Mutating a Nanobody Against a Maribacter TonB-Dependent Receptor

The target was a TonB-dependent receptor from Maribacter, possibly a single domain of it.

Target sequence: MKQLLFVFLFVVFYNVSAQSNGVLSGKVLDAEIYNEPLLMASLSLKGTPWKAQTNFNGNFEITEVTPGRYTLQISFLGYETVEVPVEIKDGERLDVLQSLKAKSLPTLPASVVSAKEDYATDSQISGFKK

Starting nanobody: QVQLVETGGGSVQAGDSLTLSCAASERIDSLNVIGWYRQVPGKEREPVAALVRGRDSTNYADSVEGRFTISRDNAKNTMYLRMSSLKPEDTAVYYCAALLRINPDYYFEYWGQGTQVTVSS

Residues are numbered sequentially along each chain, not by an antibody scheme. The site combined strands and loops, with hydrophobic residues (including P37, L38, L39, M40, F56 and F76) among polar ones (including D30, E36, Q53 and N57). In the starting complex, nanobody residues V33, Y37, P47, A50 and L99 surrounded target F56, while CDR2 reached target D30 and CDR3 reached target N57. All structures and binding effects here came from computation rather than experiment. Each mutant was compared with the parent sequence, the best design up to that point.

1. G35S, in CDR1, weakened predicted binding. The glycine had only grazed target F56, and with serine the nanobody could not be placed reliably. Glycine has no side chain, so even a small addition may have crowded the aromatic ring.

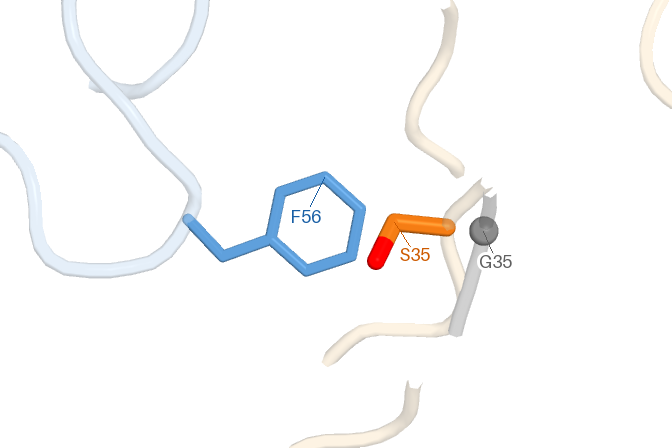
G35S overlaid on the parent's pose near target F56, with the old residue gray, the new side chain orange and target residues blue. Only one of the repeated predictions is pictured each time, with dashes for its possible hydrogen bonds; some don't hold up in repeat predictions, and the text doesn't count them.

2. The CDR2 mutant R53N underperformed in silico. The arginine had made no lasting contact with the target, and the mutant gave no trustworthy complex, so the contacts did not explain the loss.

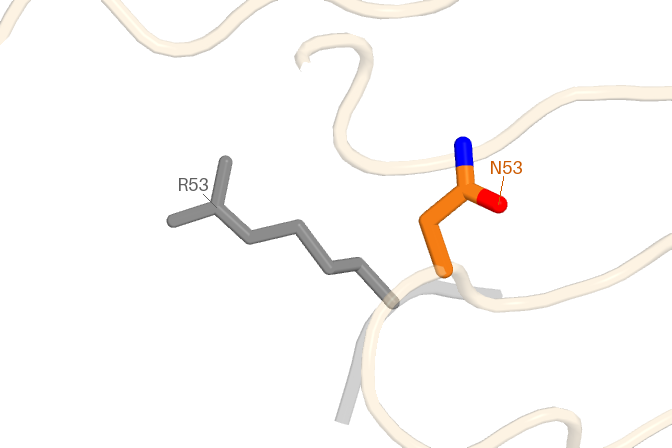
R53N overlaid on the parent's pose, with no target residue close enough to draw.

3. L31F, in CDR1, was computed to be favorable and was carried forward. Neither leucine nor phenylalanine touched the target steadily, and elsewhere nanobody Y37 lost its packing against target N55. The larger ring may have influenced the loop's shape, but no new contact accounted for the gain.

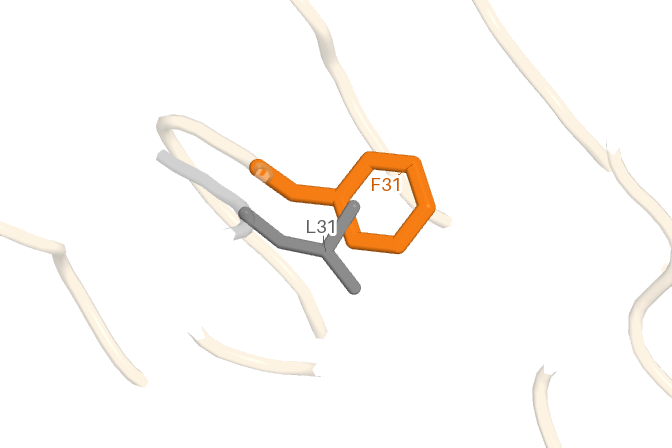
L31F, with no target residue within drawing range.

4. With Y107L, in CDR3, predicted binding was much weaker. The tyrosine had both rested against target N57 and hydrogen-bonded to it, whereas the mutant had no dependable binding mode. Leucine is shorter and its side chain cannot form hydrogen bonds, which probably made it a poor partner for the amide.

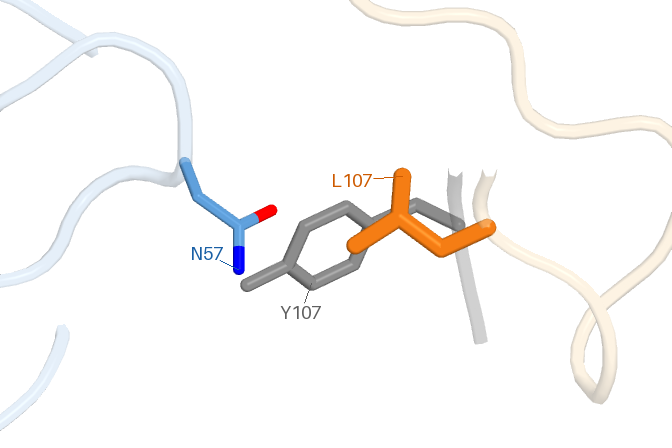
Y107L superimposed on the parent's pose beside target N57.

5. G35L, in CDR1, was far inferior by the score. Leucine replaced a glycine that lightly brushed target F56, and no convincing complex emerged. Together with the serine result, this suggested that there was little room here for a side chain, polar or hydrophobic.

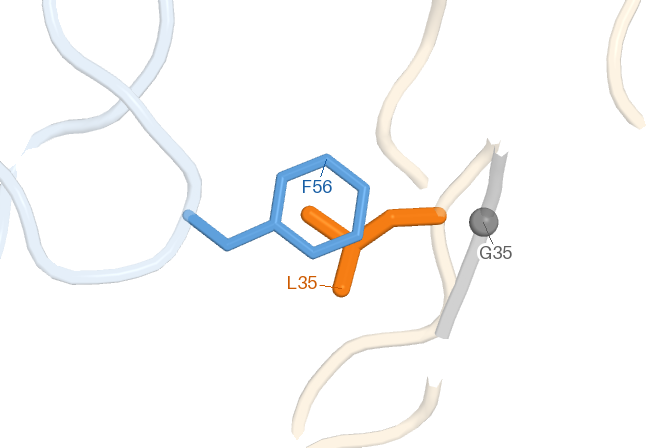
G35L overlaid on the parent's pose near target F56.

6. V52D, in CDR2, made predicted binding much stronger and entered the parent sequence. Aspartate lay against target L39, as valine had. The gains appeared at nanobody R55, which now packed against target D30 and L38 and hydrogen-bonded to the backbone of target P37. The carboxylate may have helped orient this nearby arginine, apparently outweighing the packing lost between nanobody A50 and target L39, and between nanobody L99 and target F56.

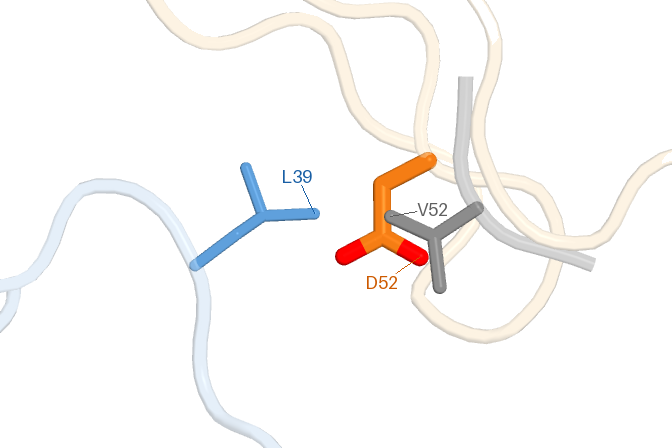
V52D beside target L39.

7. The CDR3 mutation L99T was computed to be highly unfavorable. In this parent the leucine only skimmed target F56 and N57, yet the mutant's placement was uncertain. A shorter, more polar, branched side chain may have left the hydrophobic wall around target F56 incomplete.

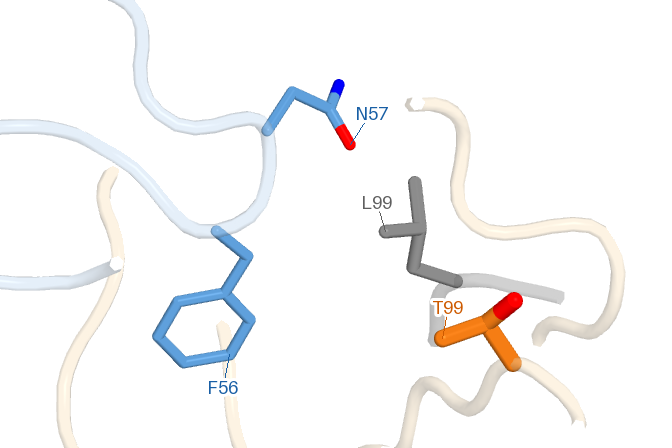
L99T with target F56 and N57.

8. E109S, also in CDR3, underperformed badly in silico. The glutamate had hydrogen-bonded to target N57 in the starting design but had no steady partner in this parent. With no reliable structure for the serine mutant either, the contacts left the size of the loss unexplained.

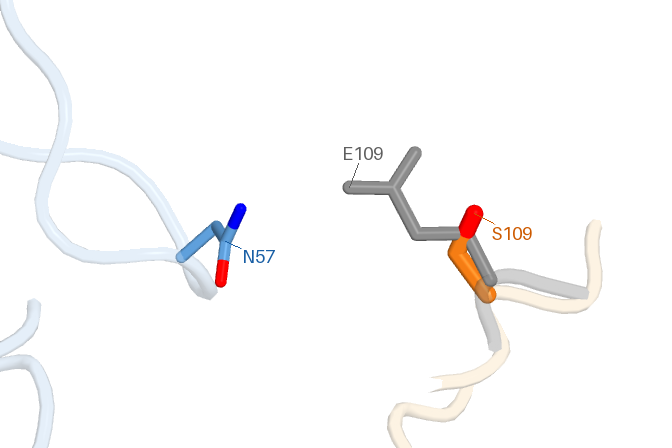
E109S superimposed on the parent's pose near target N57.

9. V33A+G54A, spanning CDR1 and CDR2, was superior by the score, and both mutations were kept. At position 33, alanine retained valine's contact with target F56 but gave up target L39. At position 54, a glancing approach to target I33 became packing against target E36. Elsewhere, nanobody N59 reached target F76 and nanobody L99 regained target F56, while nanobody R55 lost its packing, though not its salt bridge, with target D30. Trimming one residue and enlarging the other may have improved the fit, but neither was tested alone.

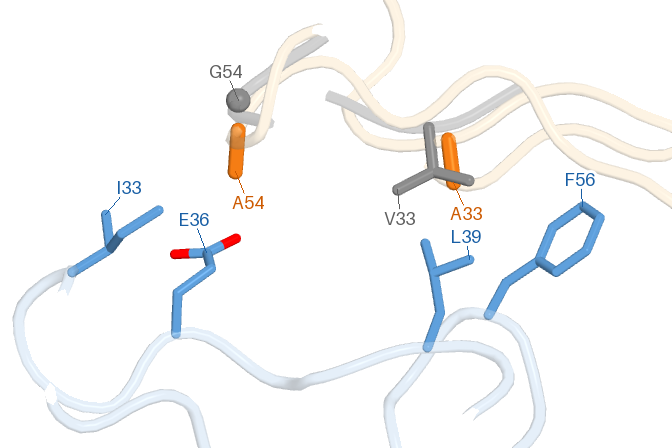
V33A+G54A with target I33, E36, L39 and F56.

10. Predicted binding was far weaker for the CDR3 pair L99T+R101G, which yielded no credible complex. L99 had packed against target F56 and N57. R101 had formed a salt bridge with target E36, leaned on P37 and hydrogen-bonded to N57, all beyond the reach of a glycine. Because L99T alone had been damaging in an earlier parent, the loss could not be assigned to R101G.

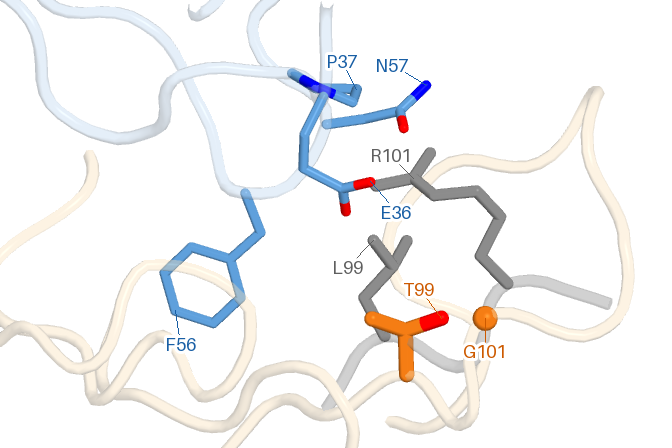
L99T+R101G overlaid on the parent's pose with target E36, P37, F56 and N57.

11. R55E, a charge reversal in CDR2, was markedly inferior by the score. The arginine had made a salt bridge to target D30, a hydrogen bond to the P37 backbone and a packing contact with L38. The mutant could not be positioned with confidence. Glutamate cannot donate that hydrogen bond and was probably repelled by the acidic target residues nearby.

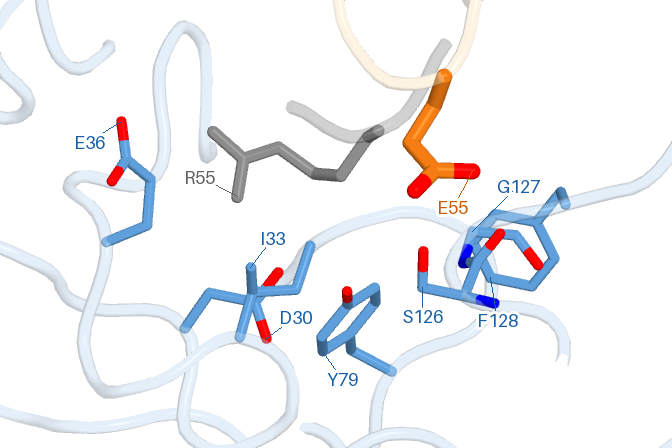
R55E overlaid on the parent's pose, with target residues including D30, I33, E36 and Y79.

12. L99Q, in CDR3, was computed to be strongly unfavorable. Leucine had lain against target F56 and N57, while glutamine gave no well-defined complex. Both a short and a long polar replacement had now fared poorly, suggesting that leucine's hydrophobic character mattered.

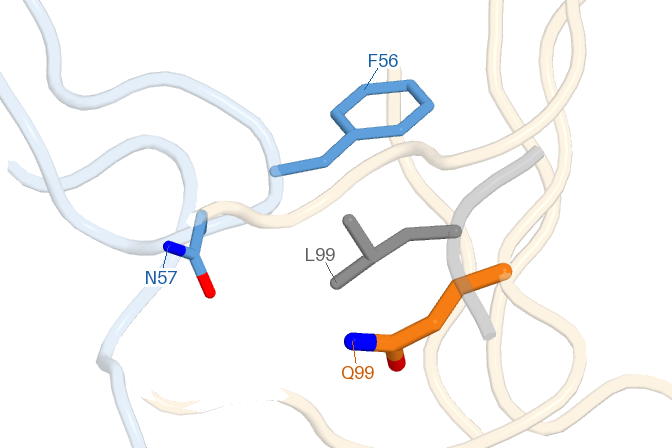
L99Q superimposed on the parent's pose with target F56 and N57.

13. A33L+S57E, in CDR1 and CDR2, greatly underperformed in silico. Nanobody A33 had sat against target F56, and nanobody S57 had lacked a stable contact. Leucine may have crowded the ring, or the added negative charge may have been unwelcome, but the two effects were not separated and the mutant's geometry was unreliable.

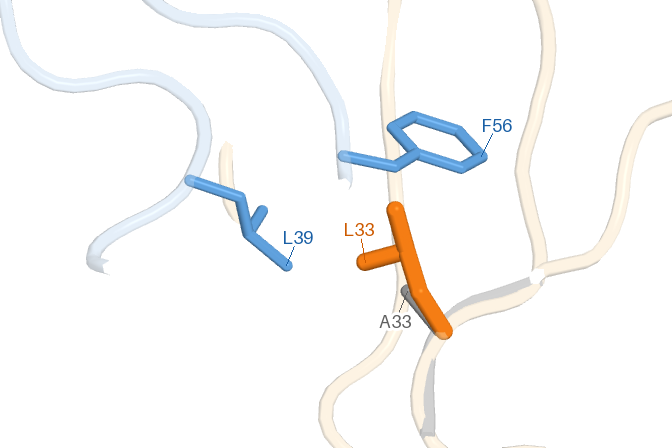
A33L overlaid on the parent's pose with target L39 and F56.

14. L100Q, in CDR3, gave weaker predicted binding. Neither residue engaged the target steadily, but other contacts shifted. Nanobody Y107 gained a hydrogen bond to target E36 and packing against P37, and nanobody E109 gained a hydrogen bond to target N57. Meanwhile, nanobody A54 and N59 lost their packing against target E36 and F76, respectively, and nanobody D62 lost its hydrogen bond to target S42. The CDR3 gains apparently did not repay the CDR2 and framework losses.

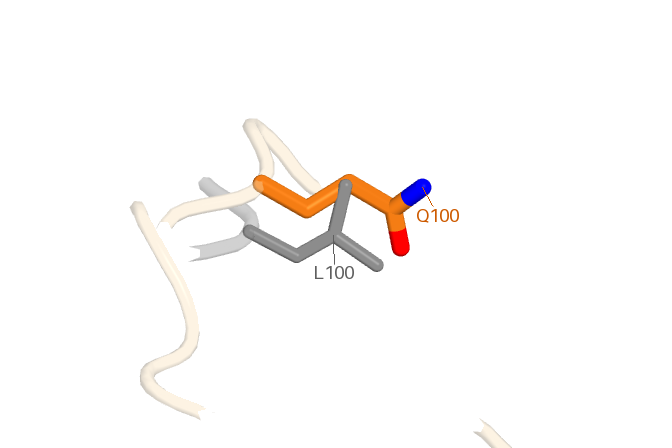
L100Q, with no target residue near enough to show.

15. D56P+T58L, in CDR2, was inferior by the score. Neither position held a steady target contact before or after. Once again, nanobody A54 and N59 lost their packing against target E36 and F76, and nanobody D62 its hydrogen bond to target S42. A change in loop shape was a plausible cause, though either mutation could have been responsible.

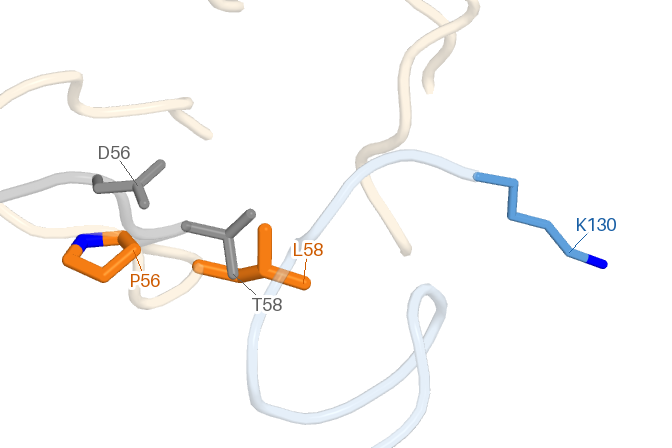
D56P+T58L with target K130.

The best design was mutant 9, carrying L31F+V33A+V52D+G54A. Its predicted binding was much stronger than that of the starting nanobody, although its interface was modelled with only moderate confidence.

Final nanobody: QVQLVETGGGSVQAGDSLTLSCAASERIDSFNAIGWYRQVPGKEREPVAALDRARDSTNYADSVEGRFTISRDNAKNTMYLRMSSLKPEDTAVYYCAALLRINPDYYFEYWGQGTQVTVSS

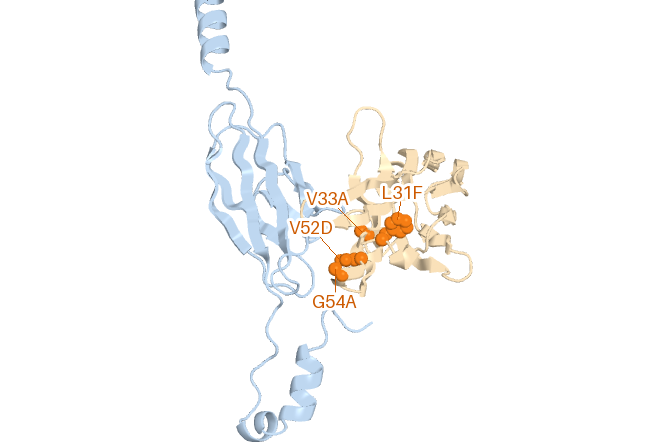
The final complex, with the target pale blue, the nanobody pale orange and the side chains of L31F+V33A+V52D+G54A as orange spheres.

The predictions favored a binder that enclosed target F56 with A33, Y37, P47, A50 and a hydrophobic L99, with glycine leaving room at position 35. They also favored arginines facing the target's acids, R55 at target D30 and R101 at target E36, and a tyrosine at 107 against target N57. In CDR2, aspartate at 52 beside target L39 gave the largest predicted gain, while A54 met target E36 and N59 covered target L39, M40 and F76. Framework Y60 and D62 added backbone hydrogen bonds to target Q53. The changes to avoid, by these predictions, were added bulk at 35, polar residues at 99, a negative charge at 55 and leucine at 107. Even nanobody positions without steady contacts showed preferences, with F31, R53, L100 and E109 each favored over the one alternative examined.